# Nanobody variants against a polymerase beta nucleotidyltransferase domain-containing protein

Target, a polymerase beta nucleotidyltransferase domain-containing protein: MELNPKLSKIIETIKSHPKVIAIYLFGSHAKGNATPLSDIDIAVIMENPTPESEADIGSLSSPEIDVVLFHRLPLHIKHEVFKYGRELFVRDEEKLAEIKFRVMREYLDTSRMYKRISSEVLG

Starting nanobody, numbered sequentially along its chain: QLQLVESGGGLVQAGGSMRLSCAASGTIPIDRWGWHRQAPGKQRELVAKISNGRAFYDDSVKGRFTISRDNTKNTVYLQMNSLKVEDTAVYYCAALSYLYGMREYWGQGTQVTVSS

Predicted starting complex, target first:
């Protein structure tokens, strides 16, 4: 994927924010099914975000590029970010691994609940 | 699964105003709304977008068009003022809900014709 200058500038700005742990490309561009009408989706993983730091990051969105806060995404989208997303920047591998583990555990727990419910309905 | 129904299009004189509406089916929250248009022989282009509480506009409509939403009706609006003949197009509503993944769902479009 070719990075345009606007995306590169936005990524550099996000990287400079002290609470940012990692940046991921996700959505249709990461899955390889983007169209010319598709927005570029960027998920930003922050440690201990505040309303002010969230606003700083969110304000970097543009008509072509949606910058979203990872912690505000639904669980199944958080899982997609890690499964299909492209890692653009990582500041702290250990904190990122902890976050990945937590999302994986929550996702698997939800999947186990659905499997049990389906079995009892069919059984 | 997400169904979008546009309304409000039609014929209007240049300089006039028109409001388009687009309602999403059910009660699923919409995270991203957009209006696009396609004039004859041209590619579909973004007109206005609401994403994460922020509105964005194409330069050709800035100051004349306003996008807004009503979450209680799961509806997005496009208020079009000071209409020009070059605004004539089919206008398409687009919506994305994180609950349905990261793909956009599209309405069938509504014709807007601006006569001189």
């Amino acid at each position: 994927m070719e990075l345009n200058p606007k995306l590169s500038k936005i990524i550099e700005t996000i990287k400079s924010h002290p609470k940012v742990i990692a940046i991921y490309l996700f959505g249709s561009h990461a899955k390889g099914n983007a169209t010319p009408l598709s927005d570029i989706d960027i998920a930003v993983i922050m440690e201990n975000p505040t309303p002010e730091s969230e606003a700083d990051i969110g304000s970097l969105s543009s008509p072509e590029i949606d910058v979203v806060l990872f912690h505000r995404l639904p669980l199944h989208i958080k899982h997609e970010v890690f499964k299909y997303g492209r890692e653009l920047f990582v500041r702290d591998e250990e904190k990122l691994a902890e976050i990945k583990f937590r999302v994986m555990r929550e996702y698997l727990d939800t999947s186990r609940m659905y499997k049990r419910i389906s079995s009892e309905v069919l059984g | 699964q997400l169904q979008l129904v546009e309304s409000g299009g039609g014929l209007v004189q240049a300089g006039g105003s028109m409001r388009l509406s687009c309602a999403a089916s059910g009660t699923i929250p919409i995270d991203r709304w957009g209006w696009h248009r396609q004039a004859p022989g041209k590619q579909r282009e973004l007109v206005a977008k609401i994403s994460n509480g922020r509105a964005f506009y194409d330069d050709s409509v800035k100051g004349r068009f306003t996008i807004s939403r009503d979450n209680t009706k799961n509806t997005v609006y496009l208020q079009m003022n000071s209409l020009k003949v070059e605004d004539t197009a089919v206008y398409y509503c687009a919506a994305l809900s994180y609950l349905y993944g990261m793909r956009e769902y599209w309405g069938q479009g509504t014709q807007v014709t601006v006569s001189s």

However plausible, the structures and binding effects described here are computed predictions, not measurements.

## Step 1: N52Y

N52Y is expected to give a weaker binder than the starting design, which remains the reference. The binder's Asn52, in CDR2, only grazes target Val67 and Val68. The variant cannot be placed reliably on the target, but a rigid aromatic ring may be too bulky beside this strand.

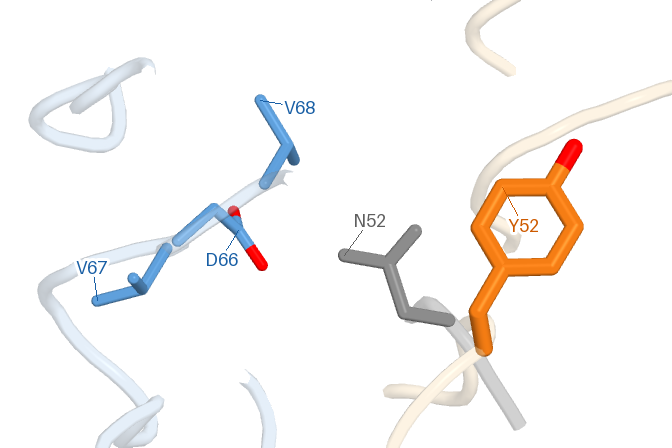
N52Y laid onto the reference pose, with the old side chain gray, the new one orange and target Asp66, Val67 and Val68 blue. In every panel, a dashed line is a polar contact in that particular model; the text goes by what most predictions agree on, which may be fewer bonds.

## Step 2: N52Q

With N52Q, predicted binding is about the same. The longer amide forms a hydrogen bond to the backbone of target Val67 and rests against Val68. These contacts bring no evident benefit here, and the edit is not kept.

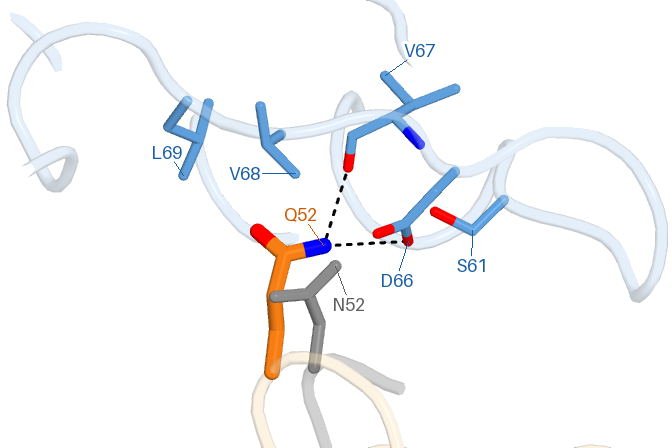
N52Q beside target Ser61 and Asp66 to Leu69.

## Step 3: R54Q

R54Q is expected to make a comparable binder, so the reference stands. Arg54, in the binder's CDR2, lies against Gly58 and Ser59 of a target helix and hydrogen-bonds to the Gly58 backbone. Glutamine merely brushes these residues, and elsewhere binder Arg32 loses its salt bridge to target Asp39. Neither that bridge nor the Arg54 hydrogen bond appears essential.

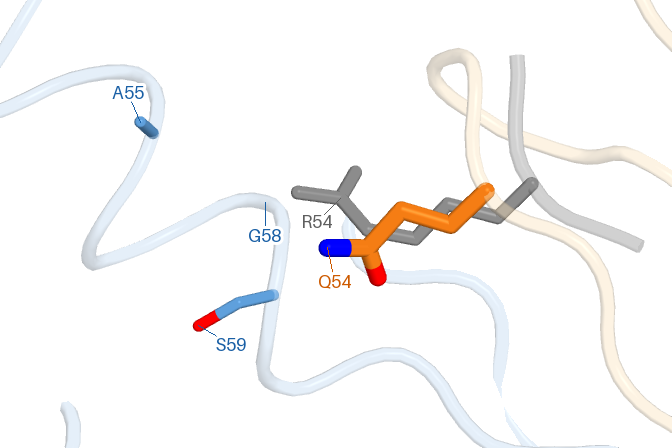
R54Q beside target Ala55, Gly58 and Ser59.

## Step 4: K49M/L99N

The K49M/L99N variant is expected to be a much weaker binder and is set aside. Binder Lys49, in CDR2, forms salt bridges with target Asp39 and Asp66, hydrogen-bonds to the backbone of Ser62 and Pro63, and leans on Pro63. Binder Leu99, in CDR3, scarcely reaches target His76.

Methionine has roughly lysine's length but lacks its charged amino group, making K49M the likelier cause. However, the edits are not separated, and no dependable model of the complex emerges.

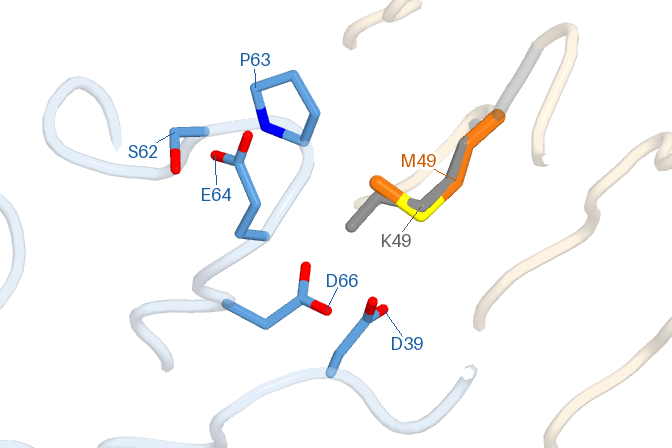
K49M laid onto the reference pose, near target Asp39, Ser62, Pro63 and Asp66.

## Step 5: S51Q/Y98N

A much weaker binder is also expected from S51Q/Y98N, and neither edit is kept. In the reference, Ser51 of CDR2 hydrogen-bonds to target Asp66. Tyr98 of CDR3 sits against target Leu73 and Pro74, with a backbone hydrogen bond to His76. Glutamine might crowd the serine's site, while asparagine gives up the ring's broad nonpolar surface. The variant's placement is uncertain, and either edit could be responsible.

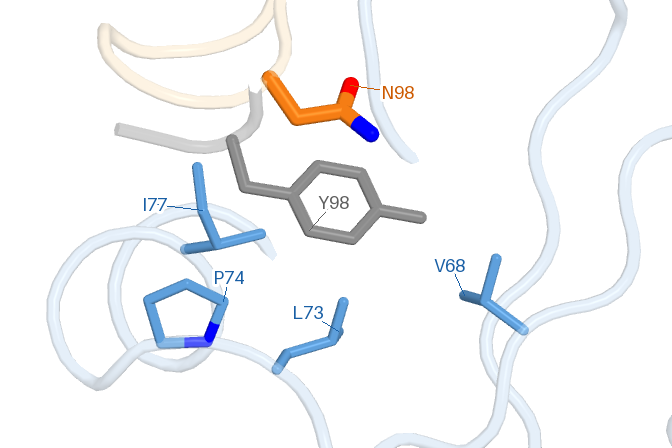
Y98N among target Val68, Leu73, Pro74 and Ile77.

## Step 6: R32M/Y98L

R32M/Y98L is predicted to weaken binding greatly, leaving the reference unchanged. Binder Arg32, in CDR1, forms salt bridges with an acidic cluster on the target: Asp39, Asp41 and Asp66. Methionine cannot pair with these charges, and leucine removes the aromatic ring at binder position 98. The variant has no reliable pose, and this step cannot apportion the loss.

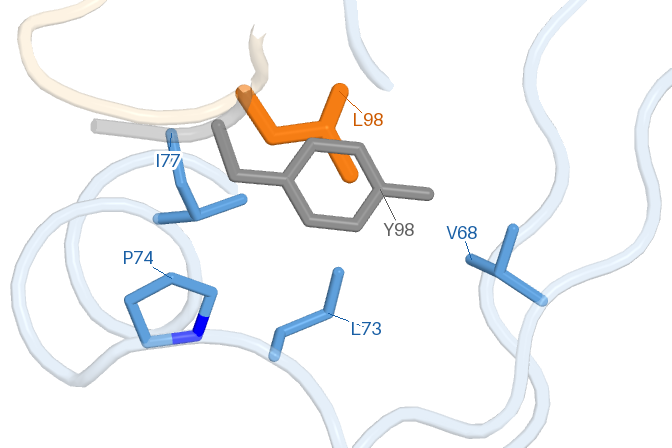
Y98L laid onto the reference pose, among target Val68, Leu73, Pro74 and Ile77.

## Step 7: N52D/L99I

N52D/L99I leaves expected binding essentially unchanged and is not carried forward. Binder Asp52 gains a salt bridge to target Arg72, Ile99 stays at the fringe of target His76, and Tyr98 picks up contact with target Ile77. The cost of stripping water from the charged groups may offset what the new bridge offers.

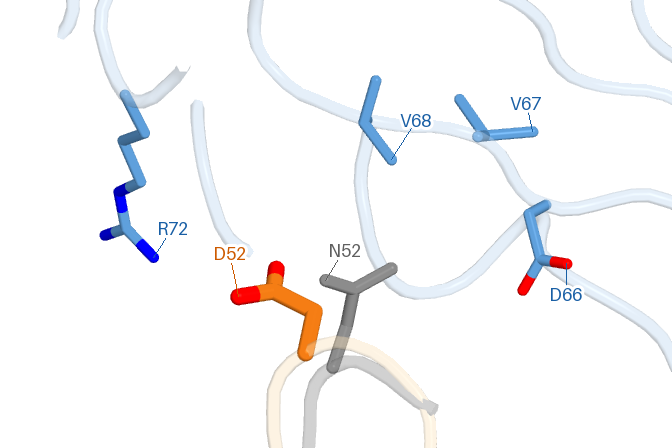
N52D with target Asp66, Val67, Val68 and Arg72.

## Step 8: R54T

The R54T variant is expected to be a weaker binder, so arginine stays. No trustworthy pose shows what becomes of the contacts with target Gly58 and Ser59. Since glutamine is tolerated here, lost charge is an unlikely explanation. Short, beta-branched threonine may instead reach the helix poorly or strain the binder's loop.

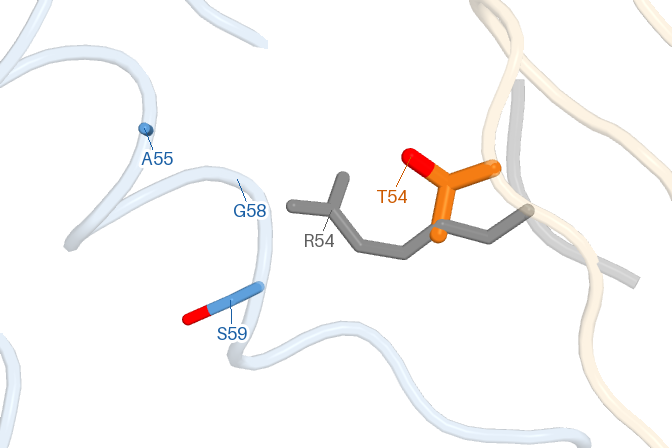
R54T facing target Ala55, Gly58 and Ser59.

## Step 9: Y98V

Y98V is expected to yield a far weaker binder and is dropped. Valine is hydrophobic, but probably too short to cover target Leu73 and Pro74 as tyrosine does. This inference rests on the old contacts, because the new ones cannot be modelled with confidence.

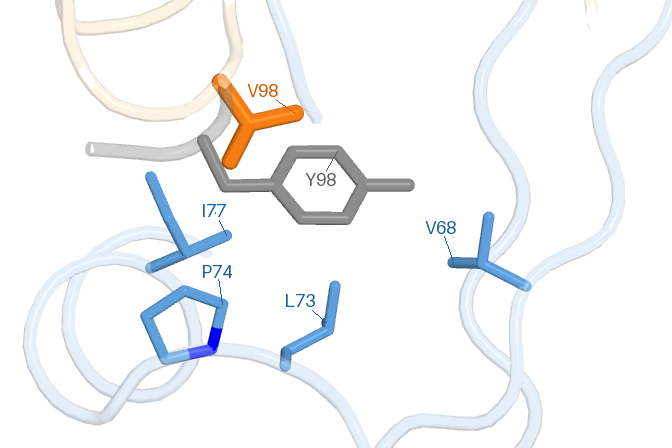
Y98V near target Val68, Leu73, Pro74 and Ile77.

## Step 10: S51P

With S51P, the nanobody is expected to be a weaker binder, and the reference keeps serine. Proline has no hydroxyl to offer target Asp66 and also restricts the binder's backbone. Either effect could matter, as the variant's position on the target is unresolved.

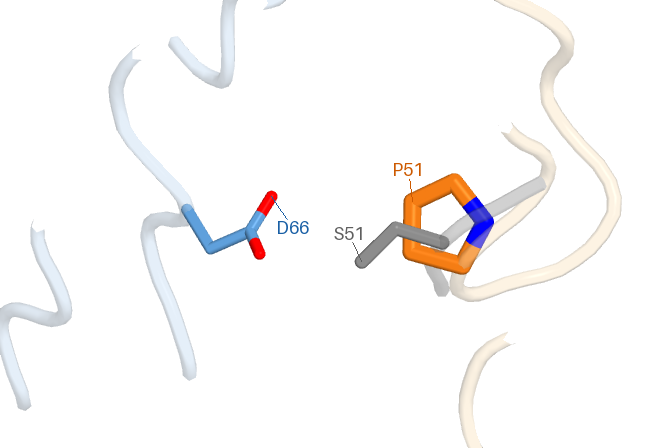
S51P opposite target Asp66.

## Step 11: Y98L

Y98L alone is expected to make a much weaker binder and is not retained. It is therefore enough to cause a large loss like that in step 6, although this does not show R32M to be harmless. The pose is again uncertain. Together with valine, leucine suggests that target Leu73 and Pro74 favor tyrosine's flat ring over branched hydrophobic groups.

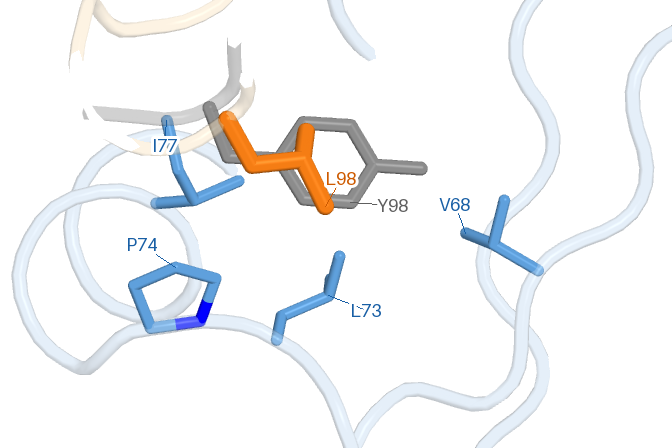
Y98L near target Val68, Leu73, Pro74 and Ile77.

## Step 12: K49T

Predicted binding falls sharply with K49T, so the reference holds. Threonine is short and neutral, ill suited to replace lysine between target Asp39, Asp66 and the backbone of the Ser62–Pro63 loop. Although no convincing pose is available, this single edit supports the suspicion from step 4 that the binder needs a long, positive side chain here.

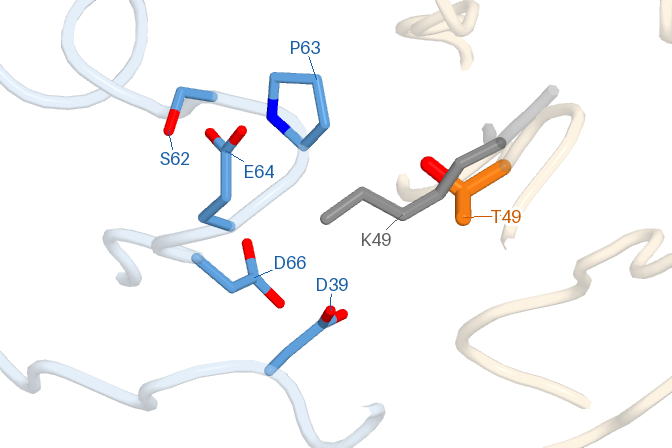
K49T with target Asp39, Ser62, Pro63 and Asp66.

## Step 13: R54W

The R54W variant is expected to be a stronger binder and becomes the reference. Tryptophan gives up the hydrogen bond to target Gly58 but still covers Gly58 and Ser59, and extends to Ala55. Such small residues leave a shallow face on the helix, which a broad indole ring plausibly covers better than arginine, glutamine or threonine can.

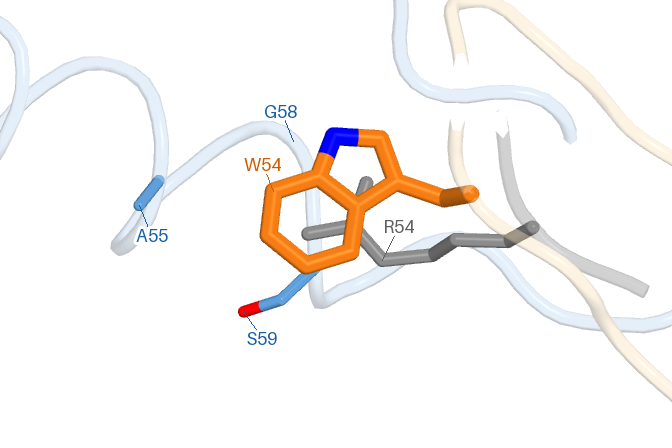
R54W facing target Ala55, Gly58 and Ser59.

## Step 14: L99A/E104K

Adding L99A/E104K is expected to give a stronger binder, and both edits join R54W in the reference. Binder Glu104, in CDR3, holds a negative charge close to target Asp39. Lysine turns that repulsion into a salt bridge and hydrogen-bonds to the backbone of target Leu37. Binder Ala99, like leucine, hardly meets target His76, while Tyr98 gains contact with target Ile77. Charge reversal is the most plausible explanation, but neither edit is tested alone.

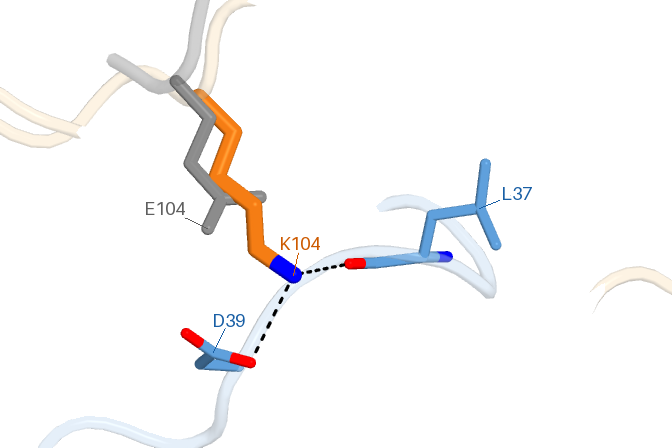
E104K beside target Leu37 and Asp39.

## Step 15: R32K/A99Y

R32K/A99Y is expected to produce a weaker binder and is set aside. Binder Lys32 preserves arginine's salt bridges to target Asp41 and Asp66 but loses the one to Asp39. Tyr99 makes no lasting contact with the target, where alanine skims His76. The Asp39 bridge also disappears in step 3 without apparent cost, so the contacts do not clearly explain this result.

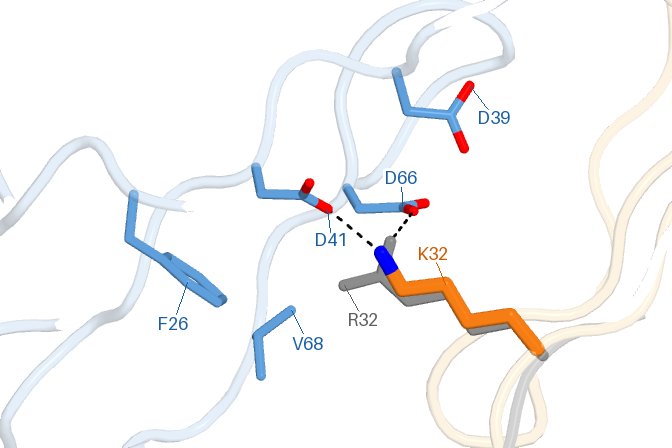
R32K among target Phe26, Asp39, Asp41 and Asp66.

## Step 16: N52Q

On the current reference, N52Q is expected to give a stronger binder, and it is carried forward. Binder Asn52 by now hydrogen-bonds to the backbone of target Val67. Glutamine keeps that bond, adds another to the Leu69 backbone, nestles against Val68 and Leu69, and makes a backbone hydrogen bond with Arg72. Binder Trp54 also spreads onto target Glu54 and Leu69.

The same edit is neutral in step 2, so its value depends on context. Cooperation with nearby Trp54 is a reasonable inference, although binder positions 99 and 104 have changed too.

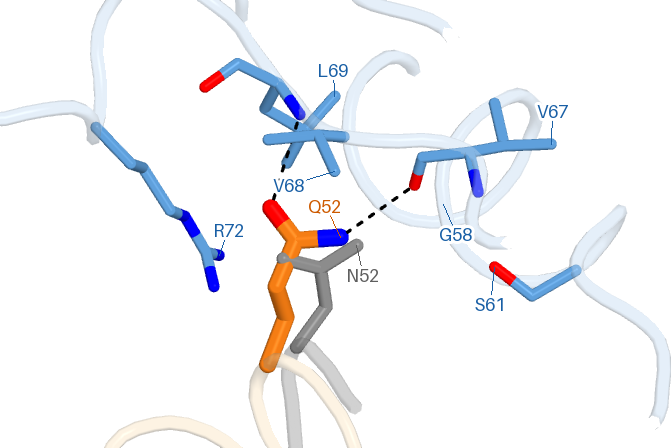
N52Q beside target Val67, Val68, Leu69 and Arg72.

## Step 17: S51D/Y98R

A far weaker binder is expected from S51D/Y98R, which is not kept. Binder Asp51 replaces a hydrogen bond to target Asp66 with a repelling negative charge. Binder Arg98 retains target Pro74 and the backbone bond to His76, but trades Leu73 and Ile77 for Val68.

Elsewhere in the binder, Arg32 loses its bridge to target Asp41, Lys49 its hydrogen bond to target Pro63, and Gln52 its packing against target Leu69, though Ala99 gains a backbone bond to target His76. Both edits may contribute to the loss.

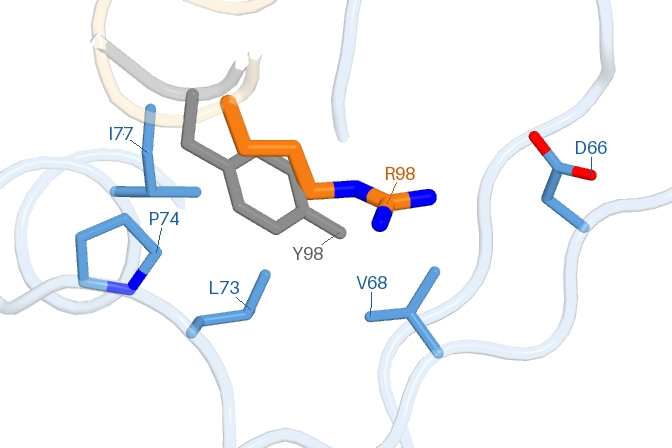
Y98R among target Val68, Leu73, Pro74 and Ile77.

## Step 18: R32H

The R32H variant is expected to be a much weaker binder, so arginine is retained. In the reference, binder Arg32 pairs with target Asp41 and Asp66. Histidine, shorter and mostly uncharged, makes only glancing contact with Asp66 and Val68. Binder Gln52 also loses its bond to target Val67 and its packing against Leu69, and binder Met102 parts from target Ile77. The arginine's salt bridges may thus help seat the neighboring loops.

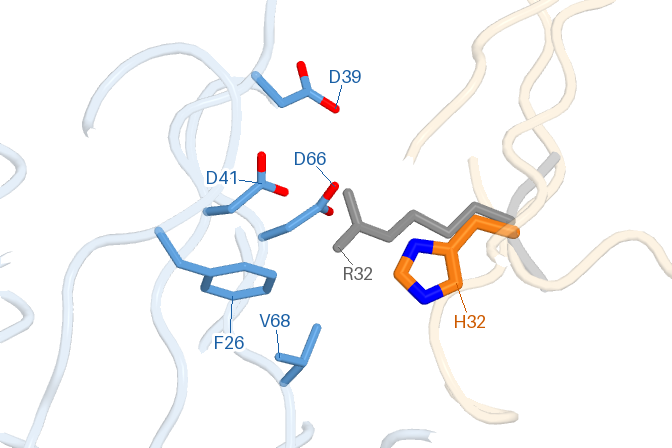
R32H among target Asp39, Asp41, Asp66 and Val68.

## The final design and what the target favors

The best design of the series carries N52Q/R54W/L99A/E104K. It is expected to be a much stronger binder than the start, and its interface is modelled with confidence.

Final nanobody: QLQLVESGGGLVQAGGSMRLSCAASGTIPIDRWGWHRQAPGKQRELVAKISQGWAFYDDSVKGRFTISRDNTKNTVYLQMNSLKVEDTAVYYCAALSYAYGMRKYWGQGTQVTVSS

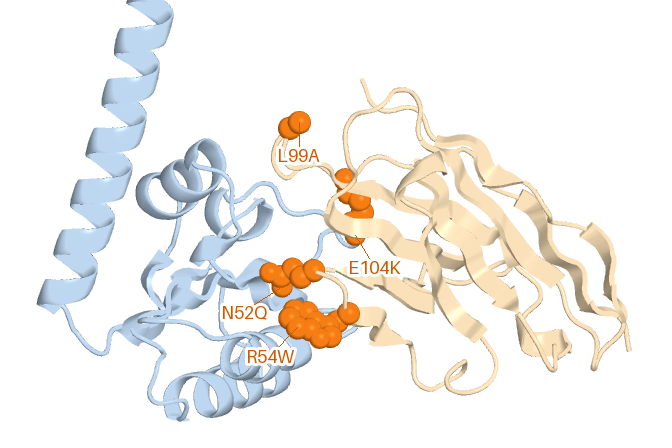
The final complex, with the target pale blue, the binder pale orange and the side chains changed by N52Q/R54W/L99A/E104K as orange spheres.

The predictions favor long, positive side chains around the target's acidic cluster: binder Arg32 at target Asp41 and Asp66, Lys49 at target Asp66 and the adjoining backbone, and Lys104 at target Asp39. A small hydrogen-bond donor, binder Ser51, also suits target Asp66.

They also favor aromatic rings, with binder Tyr98 over target Leu73, Pro74 and Ile77, and binder Trp54 along the target helix around Gly58. In this setting, binder Gln52 supplies an amide long enough to engage the backbone of target Val67 and Leu69. Binder Arg44, Leu46, Phe56, Met102 and Trp106 add packing but are never varied, while position 99 is peripheral and accepts alanine.

On the same predicted evidence, a binder should avoid negative charge facing the target's aspartates, neutral replacements at positions 32 and 49, and loss of the ring at 98, as well as proline at 51, tyrosine at 52 and threonine at 54.